Biochemist: The target is a GNAT family acetyltransferase from Lachnobacterium bovis: MLSYDDALNLNYYKKTTFTGWMQNMRFKIAKETNENDEDVFHAWIWQGPYIFALAPKDSFLEHFEPFNEDGRRATVDWINTEFEKNPLFYDKKICR

The starting antibody Fv is: VH: QVQLQESGGGLVNLGGSMTLSCVASGFGTLYRSMSWVRQTPEKTLELVAAIDRDDGKTYYPDTLKGRVTISRDNAKKTLYLQMSSLNFEDTALYYCARTHLEYNGIQYWGQGTTVTVSS VL: DIELTQSPPSLPVSLGDQVSISCRSSQSLANGFGVNFLHWYLQKPGQSPKLVIYKASNRASGVPDRFSGSGSGTDFTLKISRVAAEDLGLYFCSQSFSDLPTFGSGTKLEIK

Co-folded model of the target and the binder:
């Protein structure tokens, strides 16, 4: 489970992105500016082992939230929810 | 509001070349790709070319590869389509198009510019 | 290329009718998460196309709830529950699953 404390504070997203993983799930969180000139969180999740730059374009699930503290927490909540929902994210080396 | 305005269409001879332009105006830059989509006289829609916002990769239908080129000038907020070796099947209304990042579909279409190929 | 087969090509209606338009893809448009990259557009006479439904079943902003989309994989349907005059025009399905988007051949919704 990704905690709220594991994700970067809002100020860091002004200069950098946050990437990570949970078992076979990969994720990226970045600040972007939408068509209304409003800042948003843009989050991606995909199945490993690919890093973001090498992942197939059609292999992402994406999510958007307002760029504020509530949106940061909602983004973390979304990543955790999708991890729990999707068996493709569980470590494939685990025997039954 | 995002607005797209095409220009550069008109009458062109068989085998000729032409360049279309699309100027974007309005606020916001969040999109996935921009493209040229044409509508034939039979009202069929066809992708002509696409360009990805982030990595600048370009995509073309196999039937058009080698004679069309999409490019952009970010400082001028302008998208270009260069076409060569024009034939009668290129006669169409050419739209500049911009995808919505979240929806992944095209949300912004210009009014179009007409290209007519004649002998 | 991914081919989209759209039917019917013409759909004469009376206002208030319920109608359905079909779009079939030559291959699945679902990614590994079950997201279907199939969209529906309406082109009114003399206008540019407008997005109506995105990702198979989601209404674009400002689209009335009489529009609904359904389907997954290769088979998709657009339904209009009470056709209004402003719904008349040419409907296209389109896919953004591949790097090369393609369009269906269109369905003309017109008054009988």
């Amino acid at each position: 489970m990704l905690s709220y404390d594991d994700a970067l504070n809002l100020n860091y997203y002004k200069k950098t992105t946050f990437t990570g993983w949970m078992q076979n799930m990969r994720f990226k969180i970045a600040k972007e500016t939408n068509e209304n000139d409003e800042d948003v969180f843009h989050a991606w999740i995909w199945q490993g082992p690919y890093i973001f730059a090498l992942a197939p374009k059609d292999s992402f699930l994406e999510h958007f939230e307002p760029f504020n503290e509530d949106g940061r927490r909602a983004t973390v909540d979304w990543i955790n929810t999708e991890f729990e929902k999707n068996p493709l994210f569980y470590d494939k080396k685990i025997c039954r | 509001q995002v607005q797209l305005q095409e220009s550069g269409g008109g009458l062109v001879n068989l085998g000729g070349s032409m360049t279309l332009s699309c100027v974007a105006s309005g606020f916001g830059t969040l999109y996935r790709s921009m493209s040229w989509v044409r509508q034939t006289p039979e009202k069929t829609l066809e992708l002509v070319a696409a360009i990805d916002r982030d990595d600048g990769k370009t995509y073309y239908p196999d039937t058009l590869k080698g004679r069309v080129t999409i490019s952009r000038d970010n400082a001028k907020k302008t998208l270009y389509l260069q076409m060569s070796s024009l034939n009668f099947e290129d006669t169409a209304l050419y739209y500049c198009a911009r995808t919505h990042l979240e929806y992944n579909g095209i949300q912004y279409w210009g009014q179009g510019t007409t290209v007519t190929v004649s002998s | 290329d991914i081919e989209l087969t759209q039917s019917p090509p013409s759909l004469p209606v009376s206002l208030g009718d319920q109608v359905s338009i079909s779009c079939r893809s030559s291959q699945s448009l679902a990614n590994g998460f079950g997201v279907n990259f199939l969209h529906w557009y309406l082109q009114k006479p003399g206008q540019s196309p407008k997005l109506v439904i995105y990702k198979a079943s989601n209404r674009a902003s400002g689209v009335p709830d009489r529009f609904s989309g359904s389907g997954s994989g290769t088979d998709f349907t657009l339904k209009i529950s009470r056709v209004a005059a402003e719904d008349l025009g040419l409907y296209f399905c389109s896919q953004s699953f591949s790097d090369l988007p393609t369009f269906g051949s269109g369905t003309k919704l017109e008054i009988k």

Structural biologist: All structures and binding effects here are predictions, so experiments might show something different.

Biochemist: Numbering is sequential along each chain, with H: and L: marking the heavy and light chains and target residues unprefixed. The first mutant changes H:Tyr59, a CDR-H2 residue that grazes Lys57, to Leu. What happens?

Structural biologist: Predicted affinity is about the same, so the starting design remains the running best. Leucine makes no lasting target contact, suggesting that the tyrosine contributes little.

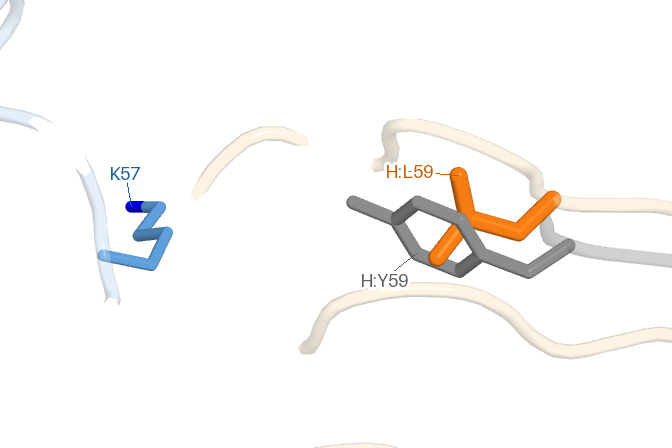
H:Tyr59 to Leu beside Lys57, with the old side chain gray, the new one orange and the target blue. Here and below, any dashes link polar atoms that lie close in one sampled model; a bond that most other predictions lack is treated as absent in the text.

Biochemist: In the same loop, H:Arg53 forms a salt bridge with Glu32. What about H:Arg53 to Ile?

Structural biologist: Predicted binding is weaker, and the mutant has no reliable pose. Losing the charge pair is the likely cause, and arginine stays.

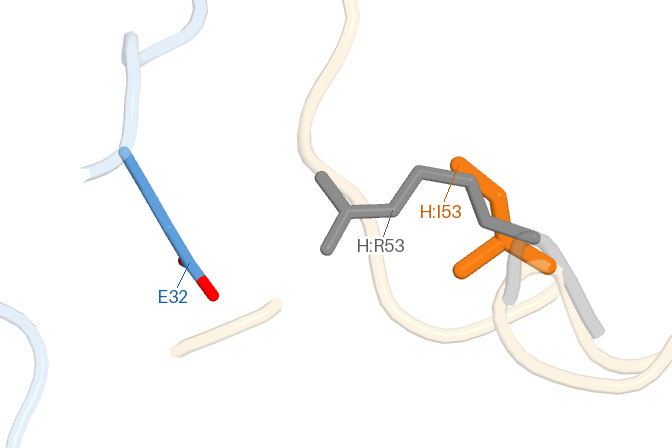
H:Arg53 to Ile, with target Glu32.

Biochemist: H:Glu102 in CDR-H3 rests against Phe64. How does H:Glu102 to Tyr fare?

Structural biologist: Predicted affinity falls. An aromatic ring might seem a natural partner for Phe64, but the model cannot place this mutant with any certainty, so the reason is unclear.

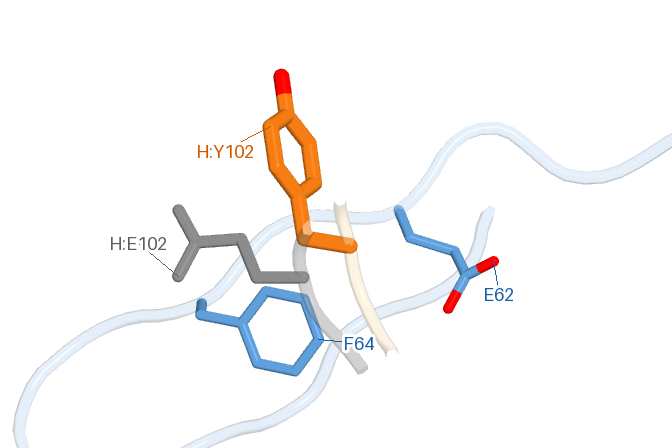
H:Glu102 to Tyr, with target Glu62 and Phe64.

Biochemist: And H:Phe27 to Trp, in CDR-H1, where the phenylalanine just brushes Glu35?

Structural biologist: That mutant is less likely to bind, by the model. No dependable pose emerges. The larger ring may disturb the loop's shape, though that is a guess.

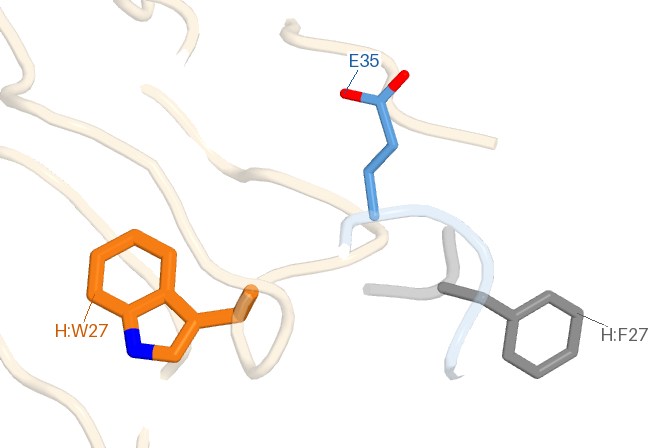
H:Phe27 to Trp near target Glu35, overlaid on the earlier design's pose.

Biochemist: H:Arg32, also in CDR-H1, makes a salt bridge with Glu62. What does H:Arg32 to Ser do?

Structural biologist: Predicted binding is essentially unchanged, and the change is not kept. Serine has no stable target contact, and the pose shifts. H:His100 now meets Glu35, while H:Leu30 leaves Glu32 and Asn34, and H:Leu101 leaves His42. The new contact may offset the losses.

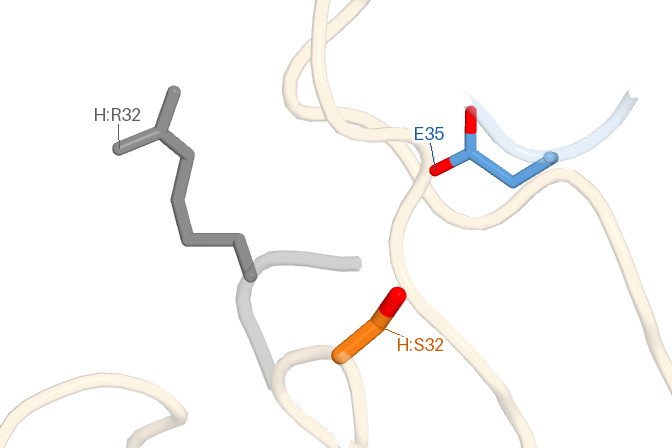
H:Arg32 to Ser near target Glu35, with the old binder overlaid on the new pose.

Biochemist: Back at the tyrosine that lightly touches Lys57, what comes of H:Tyr59 to Asp?

Structural biologist: The mutant is predicted to bind about as tightly as the running best. An acid could in principle pair with the lysine, but this aspartate holds no contact, perhaps because it is poorly placed to reach it.

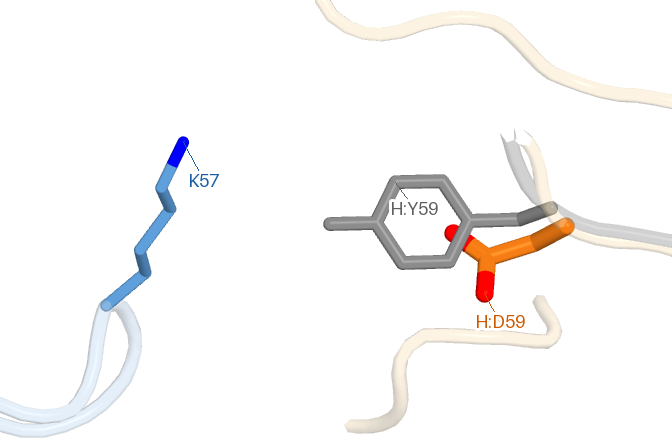
H:Tyr59 to Asp, with target Lys57.

Biochemist: Suppose the salt-bridge partner of Glu62 becomes hydrophobic, with H:Arg32 to Leu?

Structural biologist: Predicted affinity holds level, so arginine stays. The leucine, H:Val2 and H:His100 all lie against Glu35, and H:Leu101 reaches Asn34, while the contacts lost with serine are lost here too. Together, these mutants suggest that the Glu62 salt bridge can be traded for other contacts.

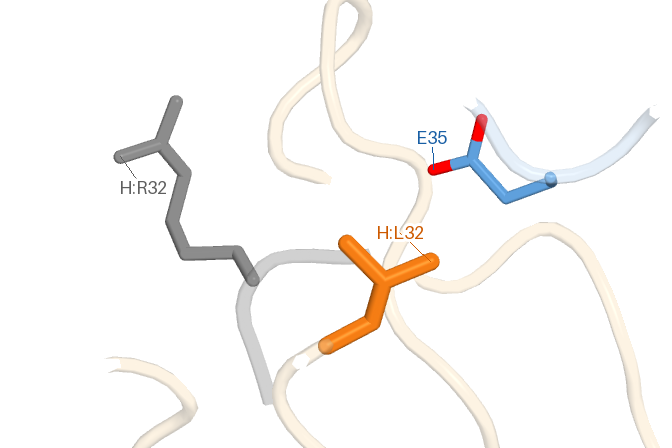
H:Arg32 to Leu near target Glu35, with the old binder overlaid on the new pose.

Biochemist: In CDR-L1, L:Asn31 hydrogen-bonds to the backbone of Phe60. What is the effect of L:Asn31 to Tyr?

Structural biologist: This mutant is predicted to bind more weakly, leaving the starting design as the running best. Its placement is uncertain, but a long aromatic side chain probably cannot reproduce the bond that a compact amide makes to the backbone.

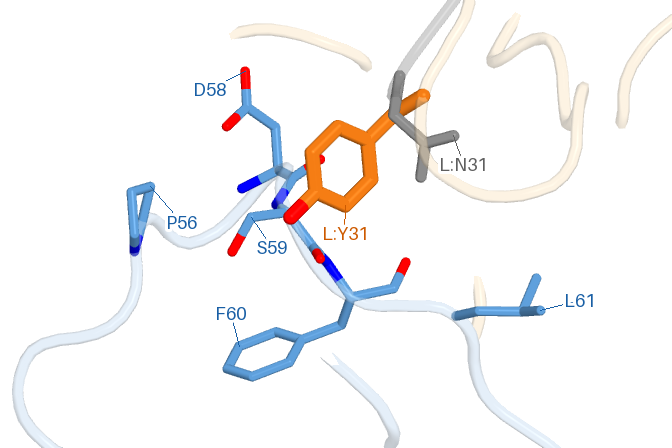
L:Asn31 to Tyr with target Pro56, Asp58, Ser59, Phe60 and Leu61, overlaid on the earlier design's pose.

Biochemist: H:Leu30 in CDR-H1 lies along the strand residues Glu32, Thr33 and Asn34. How about H:Leu30 to Phe?

Structural biologist: Predicted affinity rises sharply, and this becomes the running best. Phenylalanine keeps those contacts and also reaches Val40 and Phe64, while H:Leu101 gains contact with Glu32. The broader ring probably covers a hydrophobic patch on the strands that leucine leaves unused.

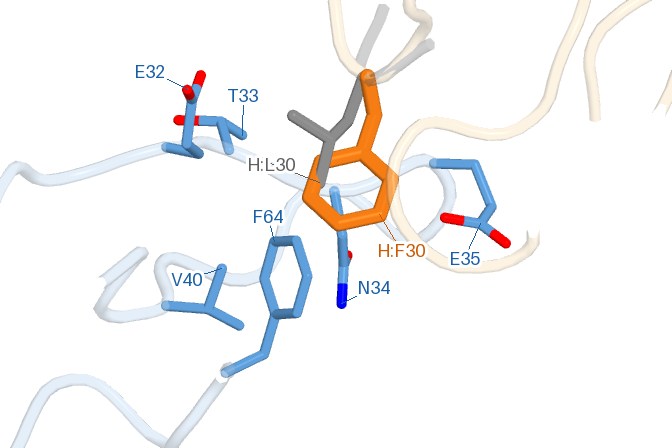
H:Leu30 to Phe, with target Glu32, Thr33, Asn34, Glu35, Val40 and Phe64.

Biochemist: With that carried forward, H:Leu101 in CDR-H3 touches Glu32, His42 and Phe64. What follows from H:Leu101 to Tyr?

Structural biologist: Predicted binding is much weaker, so leucine stays. Tyrosine touches the same residues, but H:Phe30 loses its contact with Glu32. Since both side chains share this patch, the extra ring may crowd it, although that modest difference in contacts hardly explains so large a drop.

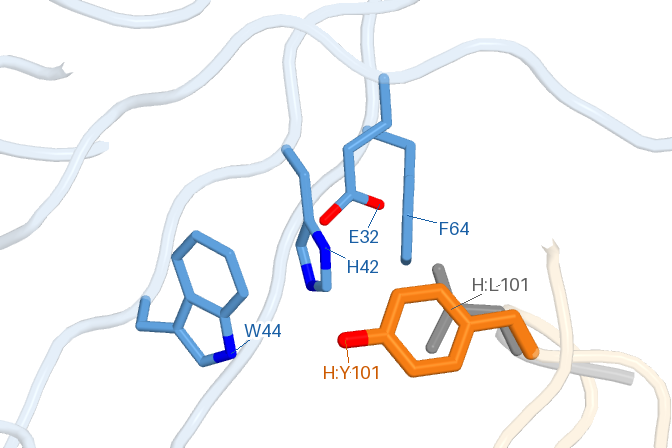
H:Leu101 to Tyr, with target Glu32, His42, Trp44 and Phe64.

Biochemist: Its neighbor is the glutamate resting on Phe64. What happens with H:Glu102 to Asn?

Structural biologist: Predicted affinity falls steeply, and the model finds no trustworthy pose. Both tyrosine and asparagine remove the negative charge and alter the shape, so either property may matter. The Phe64 contact alone does not say which, and glutamate is retained.

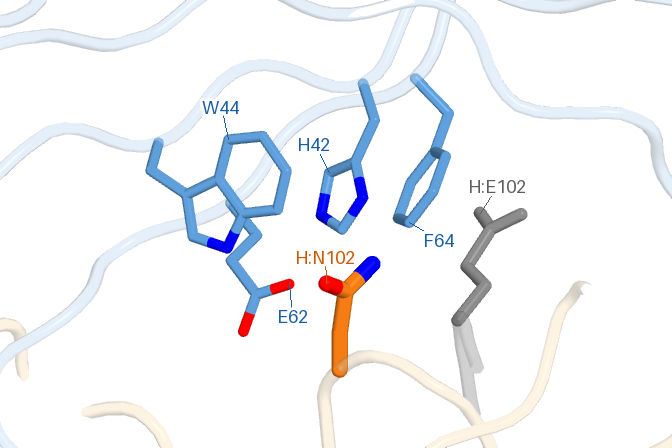
H:Glu102 to Asn with target His42, Trp44, Glu62 and Phe64, overlaid on the earlier design's pose.

Biochemist: And H:Tyr59 to Glu, replacing the ring that skims Lys57?

Structural biologist: There is no appreciable difference in predicted binding, and tyrosine stays. Though longer than aspartate, glutamate also finds no persistent contact. With leucine and both acids behaving alike, this position appears peripheral.

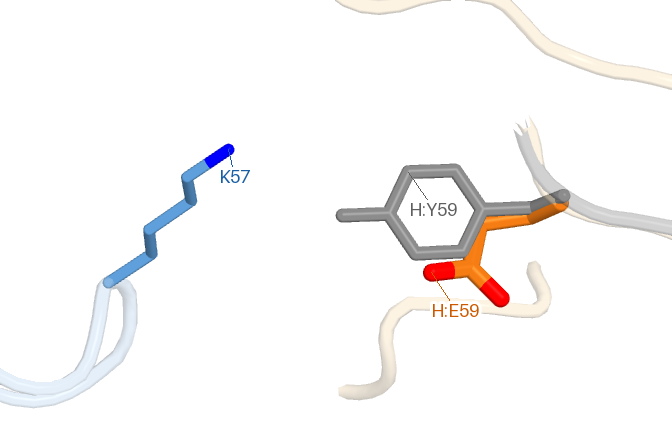
H:Tyr59 to Glu, with target Lys57.

Biochemist: L:Gly32 in CDR-L1 has only a glancing contact with Asp58. What does L:Gly32 to Trp do?

Structural biologist: The mutant is about equally likely to bind, by the model, and is not carried forward. Tryptophan lies against Gln47, Asn86, Leu88 and Phe89, and its backbone hydrogen-bonds to that of Asp58. L:Asn31 also settles against Asp58. The added contacts do not explain the flat result; perhaps accommodating the ring costs as much as they provide.

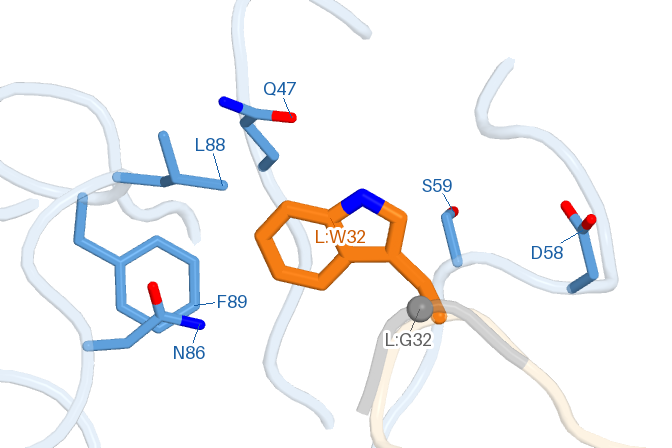
L:Gly32 to Trp, with target Gln47, Asp58, Ser59, Asn86, Leu88 and Phe89.

Biochemist: In CDR-L3, L:Phe97 sits against Asp58. How does L:Phe97 to Leu compare?

Structural biologist: It is predicted to bind more tightly, making it the running best. Leucine still touches Asp58, so no new partner accounts for the gain. A smaller aliphatic side chain may simply fit better beside this charged loop residue.

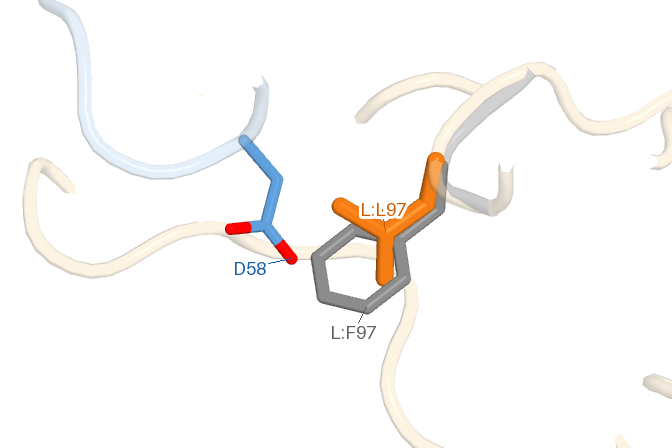
L:Phe97 to Leu, with target Asp58.

Biochemist: In that design, L:Gly32 has no consistent target contact. What about L:Gly32 to Pro?

Structural biologist: Predicted affinity stays roughly where it is, and glycine remains. Proline touches Ser59. Taken with tryptophan, this suggests that the position tolerates very different shapes without profiting from them.

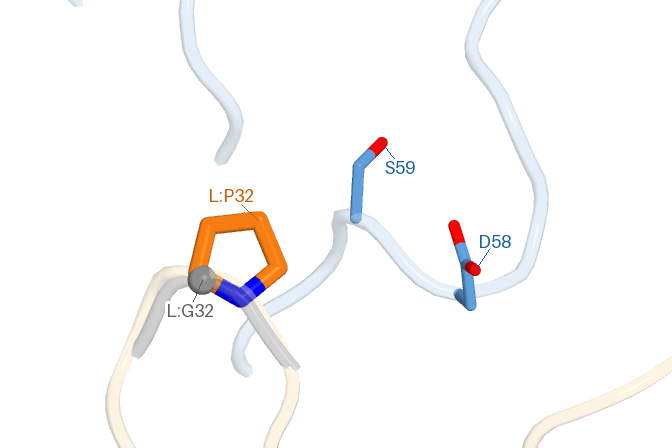
L:Gly32 to Pro, with target Asp58 and Ser59.

Biochemist: Which design is best overall?

Structural biologist: The one carrying H:Leu30 to Phe and L:Phe97 to Leu, whose predicted binding is far stronger than the starting design's, with a confidently modelled interface. Its sequence is: VH: QVQLQESGGGLVNLGGSMTLSCVASGFGTFYRSMSWVRQTPEKTLELVAAIDRDDGKTYYPDTLKGRVTISRDNAKKTLYLQMSSLNFEDTALYYCARTHLEYNGIQYWGQGTTVTVSS VL: DIELTQSPPSLPVSLGDQVSISCRSSQSLANGFGVNFLHWYLQKPGQSPKLVIYKASNRASGVPDRFSGSGSGTDFTLKISRVAAEDLGLYFCSQSLSDLPTFGSGTKLEIK

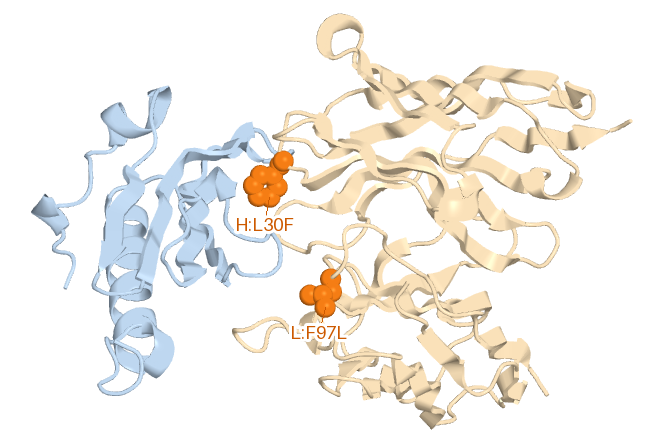
The final complex, with the target pale blue, the binder pale orange and the changed side chains H:Phe30 and L:Leu97 as orange spheres.

Biochemist: So what does this target want from a binder?

Structural biologist: On the strands, the predictions favor an aromatic H:Phe30 reaching Val40 and Phe64, beside an aliphatic H:Leu101 on Glu32, His42 and Phe64. They also favor keeping H:Glu102 against Phe64 and a positive H:Arg53 opposite Glu32.

Along the target loop, they favor the small amide of L:Asn31, which bonds to the backbones of Asp58 and Phe60, and the aliphatic L:Leu97 against Asp58. In the final model, H:Asp52 and H:Asp55 form salt bridges with Lys57, and L:Phe33 nestles among Ile45, Trp46, Ser59, Phe60, Leu61 and Phe89, although no mutant tests those antibody positions.

The changes tried at H:Arg32, H:Tyr59 and L:Gly32 make little predicted difference, even when they add contacts. The predictions argue against Trp in place of H:Phe27, Ile in place of H:Arg53, Tyr in place of H:Leu101 or L:Asn31, and Tyr or Asn in place of H:Glu102. Among these mutants, they favor extra bulk only at H:Phe30, where it reaches additional hydrophobic surface on the strands.